# Substitutions in a nanobody designed against a nucleotidyltransferase

The target is a nucleotidyltransferase from the Terrabacteria group, possibly a single domain of it.

Target sequence: MSRLFADPLPAHMEWHEGEPGALRVGNRRLVVVEVVRRWRVDGEWWADGIAREYLTLRTADGLLCDIYGDRRRGEWFLQRVMD

Starting nanobody, numbered sequentially along its chain: DVQLVESGGGLVQPGGSLRLSCAASESISDFDPFAWYRQGPGEQRELVAVILPLDETKYADSVKGRFTISRDNAKNMVYLLMSNLRPEDTAVYYCNRGDDGPWGQGTQVTVSS

A model of the two together, with the target as the first chain:
Amino acid sequence: MSRLFADPLPAHMEWHEGEPGALRVGNRRLVVVEVVRRWRVDGEWWADGIAREYLTLRTADGLLCDIYGDRRRGEWFLQRVMD
Amino acid sequence: DVQLVESGGGLVQPGGSLRLSCAASESISDFDPFAWYRQGPGEQRELVAVILPLDETKYADSVKGRFTISRDNAKNMVYLLMSNLRPEDTAVYYCNRGDDGPWGQGTQVTVSS
């Protein structure tokens, strides 16, 4: 089942030794057990300086979470949850 | 793994246009990144266009203003619309799903008078 949010939900990434360890969304803390997909946008050849990271995370309770963040601002957003 | 099949290449005169297609074997979403790459004779494969999650697009300087990447998730298709083609655009074009997946056979584009 997939839930796509019309407005992405603000999220806070907890980093464990440089890797995603948990994702905080509202009152919930979702323990990350796997980074299923990661894609970085450094923007070097694109010249506009966008520094984003797109992640699909698997959580301990079985969810897949599609999130993205602006690496330079440290802001993260949960776009979709699937199970 | 998602299978990606490129098509739509051909022989075209300078200044011409082509639309390349990339058919996905499974459902694609607005969160899946896709990219078009090309490899000219004796060249390494280079990234020319990318469509990011939420349909944000980026282009190499050499194709900016001439190429447009798009997708139609309902049809499981990614496109590259190429206009004002130049001989240096001659290459085999490949699409890929933003990760280190297997490459398809590509589609040949030849720009020649």

Every structure and every effect on binding described here is predicted, not measured.

## Step 1

The binder receives Pro53→Ile and Lys58→Asn in CDR2, and Gly98→Leu in CDR3. The starting design, our baseline, has no reliable placement on the target, so the old residues have no known partners. Computed binding goes down. The variant is also unplaced, leaving no contacts to explain the drop.

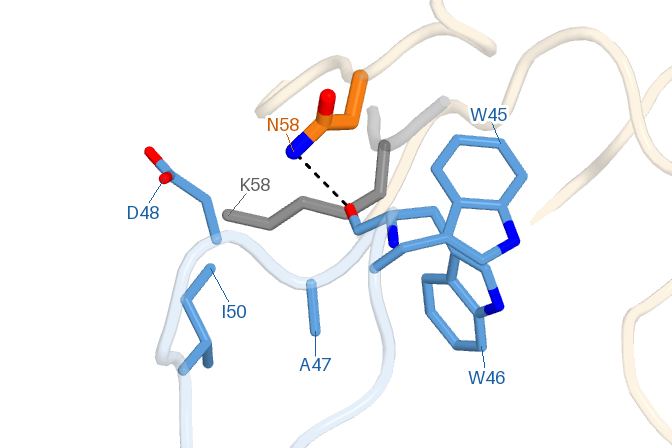
Lys58→Asn near target Trp46, Ala47 and Ile50, with the old side chain in gray, the new one in orange and target residues in blue. In every panel, a dashed line is a polar contact in that particular model; a bond that most other predictions lack is treated as absent in the text.

## Step 2

Val50→Asn and Glu56→Ile trade polarity between two CDR2 sites, while Gly98→Val adds a branched side chain to CDR3. The variant ranks lower, and its position on the target remains uncertain. Losing a flexible glycine could be a cost shared with step 1, but neither step tests that alone.

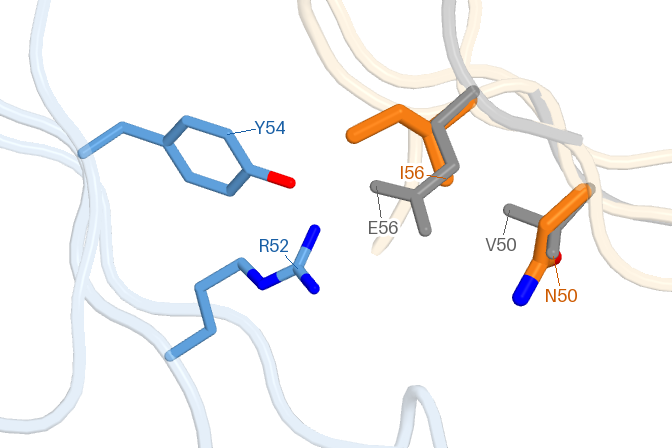
Glu56→Ile and Val50→Asn near target Arg52 and Tyr54, with the old binder laid onto the new pose.

## Step 3

Phe31→His and Pro33→Phe rearrange the rings of CDR1, and Lys58→Ile removes a charge from CDR2. This combination underperforms in silico. Without a dependable model of either complex, the loss cannot be traced to an interaction.

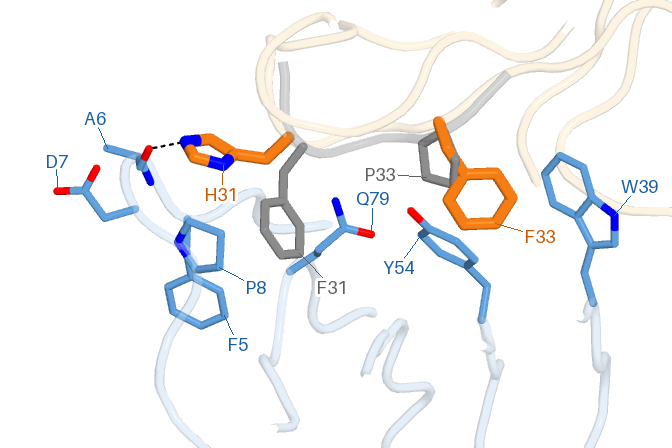
Phe31→His and Pro33→Phe with target Phe5, Trp39, Tyr54 and Gln79, the old binder laid onto the new pose.

## Step 4

Lys58→Tyr, on its own, replaces a flexible cation in CDR2 with an aromatic ring. Computed binding is about level, and the baseline stays. Tyrosine here appears tolerated, though it is not enough to settle where the binder sits.

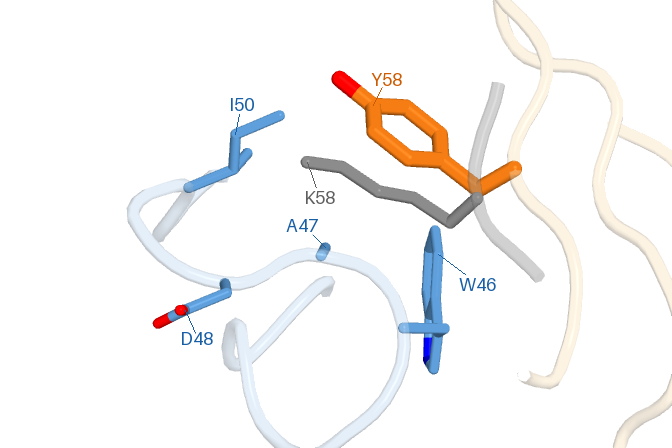
Lys58→Tyr near target Trp46, Ala47 and Ile50.

## Step 5

Ser29→Asp adds a negative charge to CDR1, while Leu52→Phe and Leu54→Phe enlarge two hydrophobic CDR2 residues. The variant ranks alongside the baseline and is not kept. No clear binding mode emerges, so the substitutions may be individually neutral or may offset one another.

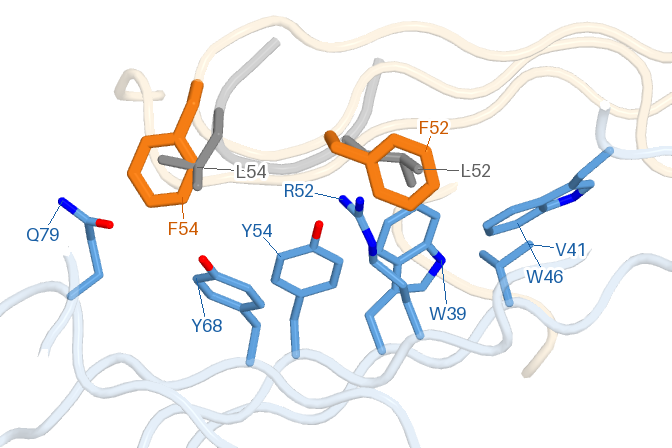
Leu52→Phe and Leu54→Phe with target Val41, Tyr54 and Gln79.

## Step 6

Three substitutions fall in CDR2: Val50→Arg, Glu56→Asp and Lys58→Phe. The result is expected to be a weaker binder. Its placement is again uncertain. Since a similar ring at position 58 is neutral in step 4, the bulky charge at 50 or the shortened acid at 56 may be responsible.

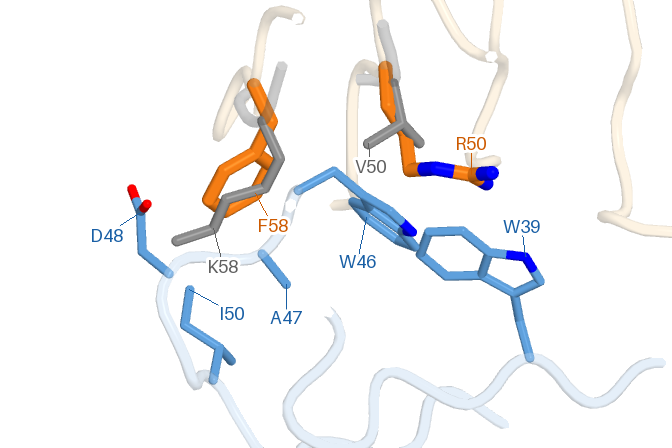
Lys58→Phe and Val50→Arg with target Trp39, Trp46 and Ile50.

## Step 7

Ser29→Glu and Asp32→Trp move an acid along CDR1 and add a large ring, with Gly98→Met in CDR3. Computed binding hardly moves, no trustworthy pose appears, and the baseline stays. Replacing binder Gly98 thus does not always bring a net penalty.

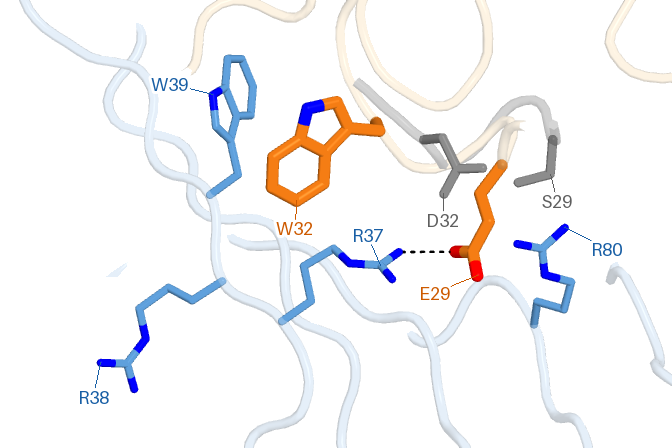
Asp32→Trp and Ser29→Glu near target Arg37, Trp39 and Arg80.

## Step 8

Phe31→Leu removes a ring from CDR1, while Leu54→Lys and Lys58→Ile relocate a positive charge within CDR2. The variant ranks lower and remains unplaced. Like step 3, it both replaces binder Phe31 and introduces Ile58, so those effects cannot be separated.

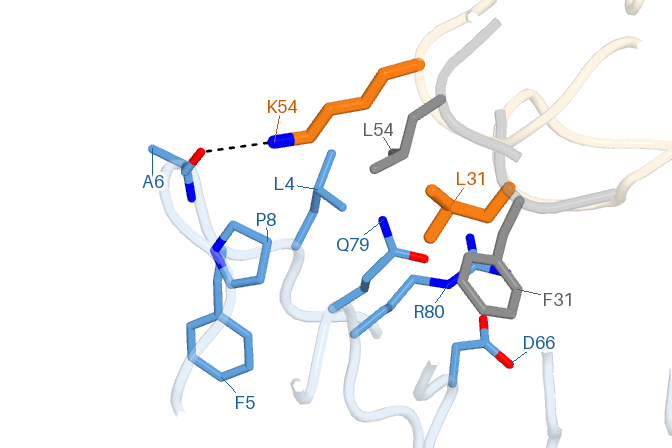
Phe31→Leu and Leu54→Lys with target Leu4, Asp66, Gln79 and Arg80.

## Step 9

Ser29→Val and Asp30→Arg make CDR1 more hydrophobic and more positive, and Val50→Met lengthens a CDR2 side chain. Computed binding goes down. The charge reversal is the most drastic change chemically, but the model is too uncertain to tie it to a target residue.

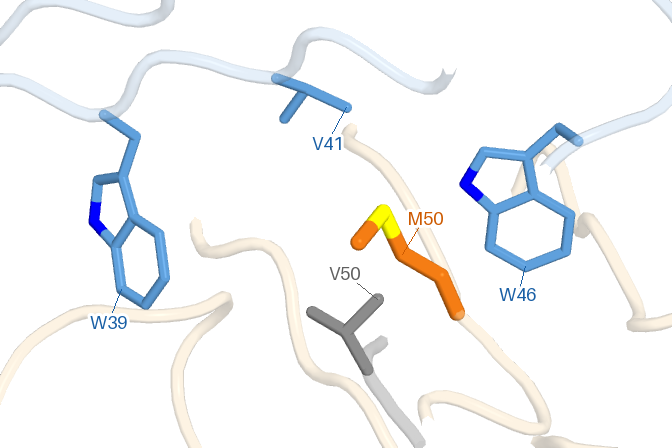
Val50→Met near target Trp39, Val41 and Trp46.

## Step 10

Ser29→Ala and Phe31→Leu trim CDR1, while Val50→Tyr adds bulk to CDR2. The design underperforms the baseline in silico, with no credible contacts to show why. Every variant so far with a smaller residue at binder position 31 ranks lower, though always in company with other substitutions.

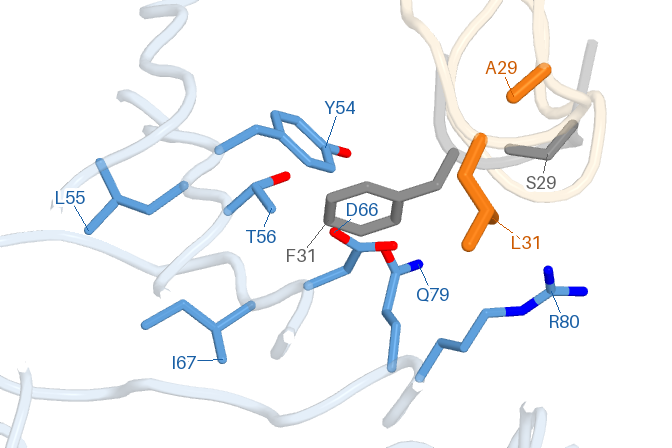
Phe31→Leu and Ser29→Ala with target Tyr54, Asp66, Gln79 and Arg80.

## Step 11

Pro33→Val frees the CDR1 backbone from the proline ring while keeping a small hydrophobic side chain. The ranking is essentially unchanged and the substitution is not kept. The pose stays unresolved, and the proline's rigidity seems to matter little here.

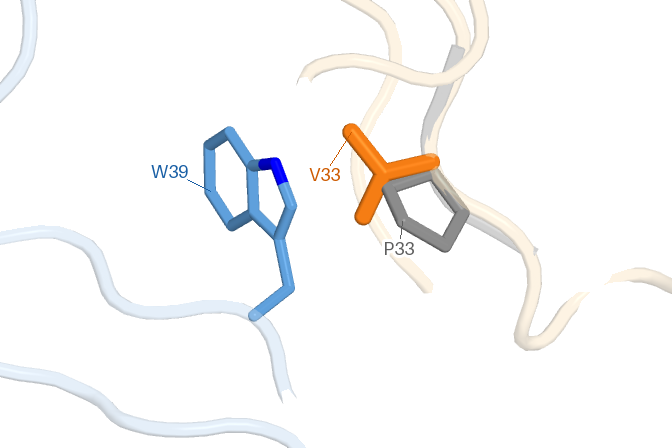
Pro33→Val beside target Trp39.

## Step 12

Ser29→Asp and Phe31→Trp in CDR1 come with Lys58→Tyr in CDR2. None of the old residues has an assignable partner. The variant outperforms the starting design in silico and becomes the baseline, carrying all three forward.

A defined interface now appears. Binder Trp31 lies against target Arg37, Tyr54, Asp66, Ile67, Tyr68 and Gln79, all on strands, and hydrogen-bonds to the backbone of target Leu55. Binder Asp29 forms salt bridges with target Arg37 and Arg80, while binder Tyr58 rests on Trp46 and Ala47 in a target loop.

Tryptophan plausibly anchors the complex, since it offers a broader surface than phenylalanine and a ring NH that can donate a hydrogen bond. Tyr58 alone is neutral in step 4, and Asp29 belongs to the neutral set in step 5. Still, Trp31 is never tested alone, and the gain may need the combination.

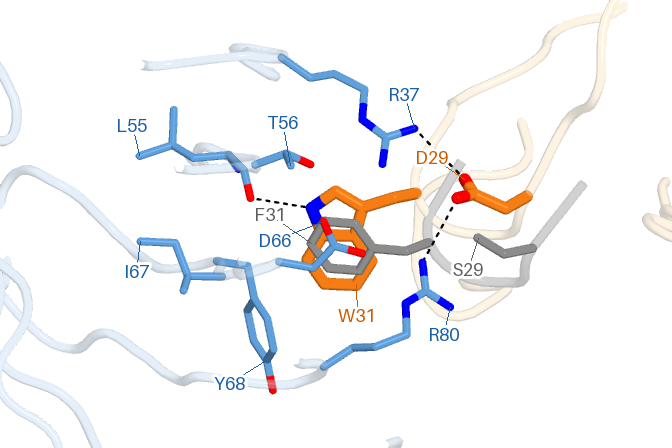
Phe31→Trp and Ser29→Asp with target Arg37, Leu55, Asp66, Tyr68 and Arg80.

## Step 13

Asp32→Tyr and Pro33→Val in CDR1 are combined with Asp99→Arg in CDR3. In the baseline, binder Asp32 makes a salt bridge with target Arg37, Pro33 lies against target Trp39, and Asp99 only grazes that tryptophan. Computed binding stays about the same, and the baseline is retained.

Binder Tyr32 now leans on target Arg37 and Trp39, while Val33 keeps the Trp39 contact and Arg99 remains marginal. The new aromatic packing may roughly repay the lost salt bridge.

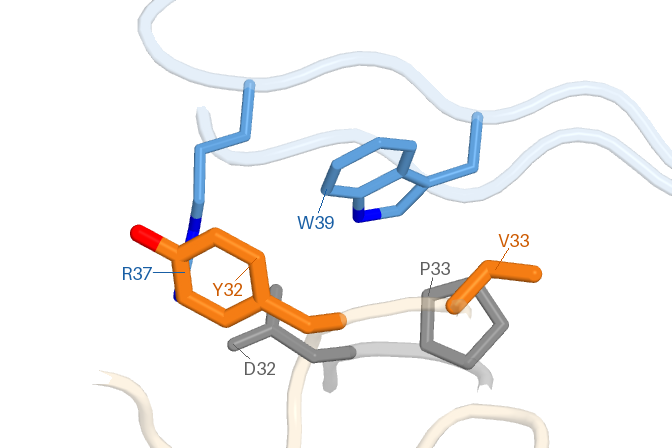
Asp32→Tyr and Pro33→Val beside target Arg37 and Trp39.

## Step 14

Pro33→Val is made alone, at a CDR1 residue that now touches target Trp39. The variant ranks level with the baseline and is set aside. Valine preserves that contact, and binder Tyr58 additionally reaches target Ile50, without a clear benefit. Either small hydrophobic residue seems able to cover this part of the tryptophan.

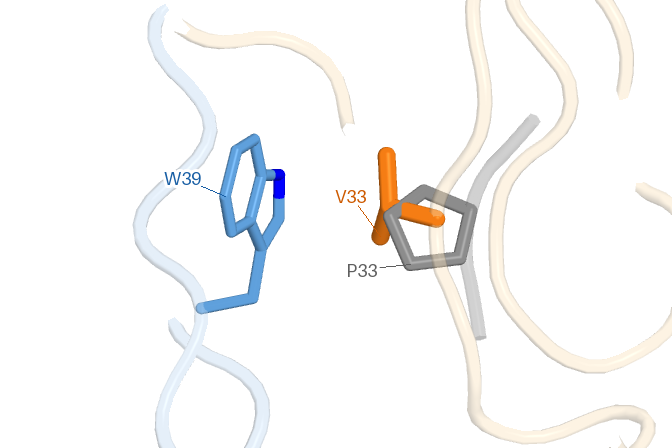
Pro33→Val next to target Trp39.

## Step 15

Asp32→Tyr and Pro33→Val are joined by Arg97→Thr in CDR3. Beforehand, binder Asp32 pairs with target Arg37, and both Pro33 and Arg97 contact target Trp39. Computed binding goes up, and all three substitutions enter the baseline.

Binder Tyr32 lies against target Arg37 and Trp39, Val33 spans target Trp39 and Val41, and Thr97 stays in touch with Trp39. Binder Tyr58 also picks up target Ile50. The comparison with step 13 points toward Thr97, whose short, neutral side chain may fit beside Trp39 more easily and avoid repulsion from the target's arginines. However, step 13 also carries Arg99, which could mask a benefit from the CDR1 pair, so the credit remains uncertain.

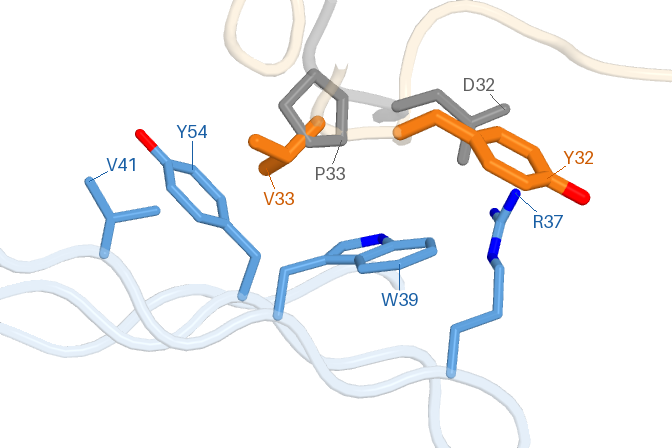
Asp32→Tyr and Pro33→Val with target Arg37, Trp39, Val41 and Tyr54.

## Step 16

Asp30→Gly, Leu52→Arg and Thr97→Tyr alter one residue in each CDR. The old residues provide, respectively, a salt bridge to target Arg80, hydrophobic contact with target Val41, and contact with target Trp39. The variant ranks far lower, so the baseline stands.

The model can no longer place the binder reliably. Each substitution has a plausible cost: glycine gives up an ion pair, arginine brings charge to a hydrophobic contact, and tyrosine may crowd target Trp39. Their shares of the loss are unknown.

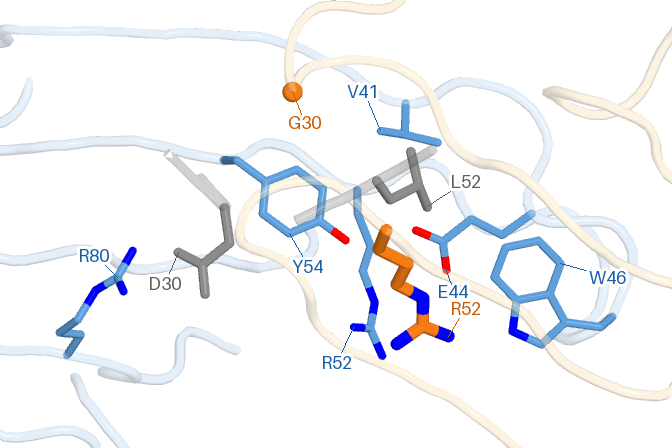
Leu52→Arg and Asp30→Gly with target Val41, Trp46, Arg52 and Arg80.

## Step 17

Leu52→Ala, Pro53→Glu and Leu54→Ile change consecutive CDR2 residues, which touch target Val41, Tyr54 and Gln79, respectively. This design is expected to be a much weaker binder and is dropped.

The defined pose disappears here too. Alanine may be too short to reach target Val41, while glutamate replaces a rigid, nonpolar ring with a flexible charge, and isoleucine branches closer to the backbone. Both large losses involve binder Leu52, which suggests that it matters without isolating it.

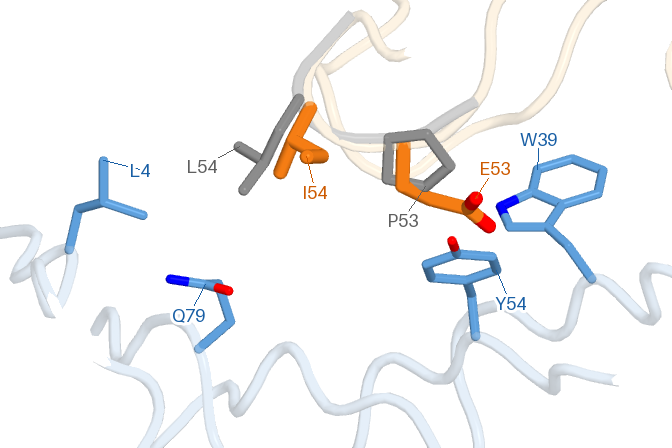
Pro53→Glu and Leu54→Ile near target Tyr54 and Gln79, with the variant laid onto the earlier design's pose.

## Step 18

Val50→Ala shortens a CDR2 residue that rests against target Trp46. Computed binding holds roughly steady, and valine stays in the baseline.

Alanine still touches target Trp46. Binder Leu52 now meets that ring as well, and binder Val33 reaches target Tyr54, while binder Tyr58 loses target Ala47. These small shifts may compensate for the missing methyl groups.

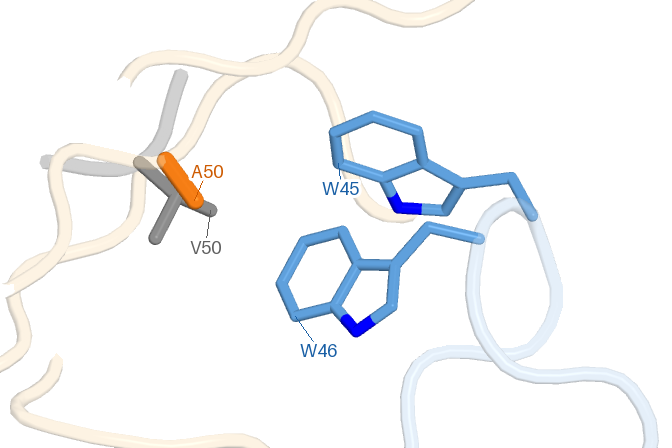
Val50→Ala beside target Trp45 and Trp46.

## Step 19

Thr57→Ile replaces a hydroxyl-bearing CDR2 residue with a larger, nonpolar one. The threonine has no persistent contact with the target. The variant ranks higher and becomes the baseline.

Isoleucine makes no lasting target contact either, so the contacts do not explain the gain. It might help hold the segment that presents binder Glu56 and Tyr58, but that is conjecture.

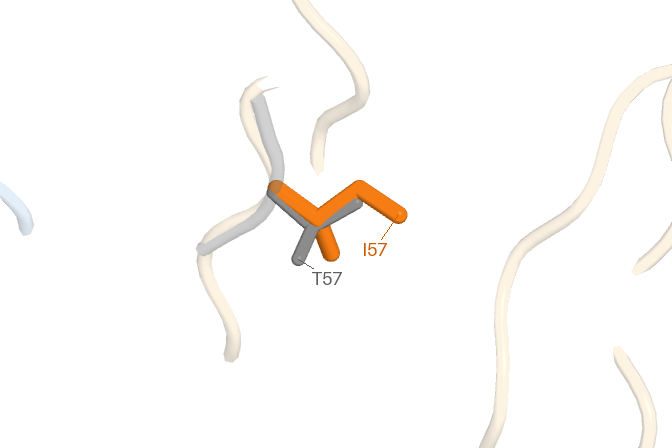
Thr57→Ile, with no target residue close enough to be drawn.

## The final design

The best design overall is that of step 19, carrying Ser29→Asp, Phe31→Trp, Asp32→Tyr, Pro33→Val, Thr57→Ile, Lys58→Tyr and Arg97→Thr. It ranks far higher than the start, and its interface is predicted with moderate confidence.

Final sequence: DVQLVESGGGLVQPGGSLRLSCAASESIDDWYVFAWYRQGPGEQRELVAVILPLDEIYYADSVKGRFTISRDNAKNMVYLLMSNLRPEDTAVYYCNTGDDGPWGQGTQVTVSS

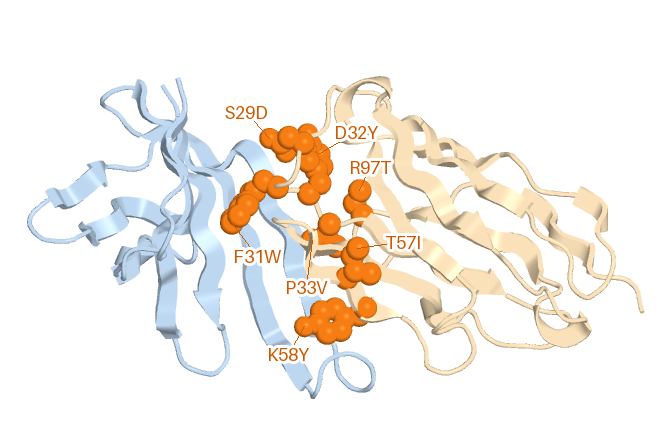
The whole final complex, with the target in pale blue, the binder in pale orange and side chains that differ from the start as orange spheres.

## What this target wants from a binder

The predictions favor a CDR1 that joins aromatic bulk to negative charge. Binder Trp31 is the centerpiece, lying among target Arg37, Tyr54, Asp66, Ile67, Tyr68 and Gln79, with hydrogen bonds to target Leu55 and Trp39 that involve backbone atoms. Beside it, binder Asp29 and Asp30 pair with target Arg37 and Arg80, respectively. Target Trp39 is covered by binder Tyr32, Val33 and Thr97, a ring flanked by compact, uncharged side chains.

In CDR2, the models favor mostly nonpolar contacts: binder Leu52 on target Val41, Pro53 on target Tyr54, and Leu54 on target Gln79. Binder Glu56 adds a salt bridge to target Arg52. The target's Trp45–Ala47 loop meets binder Tyr58, a small hydrophobic residue at position 50, and framework Leu47 and Ala60. Isoleucine is preferred at binder position 57, although it makes no steady contact.

The predictions argue against shrinking binder residue 31, removing the acid at 30, disrupting the Leu52–Leu54 stretch, or placing large or polar residues at 50, and tyrosine at 97 is also suspect. These warnings all come from combined substitutions, several without a reliable pose, so they are less secure than the single-substitution preference for Ile57.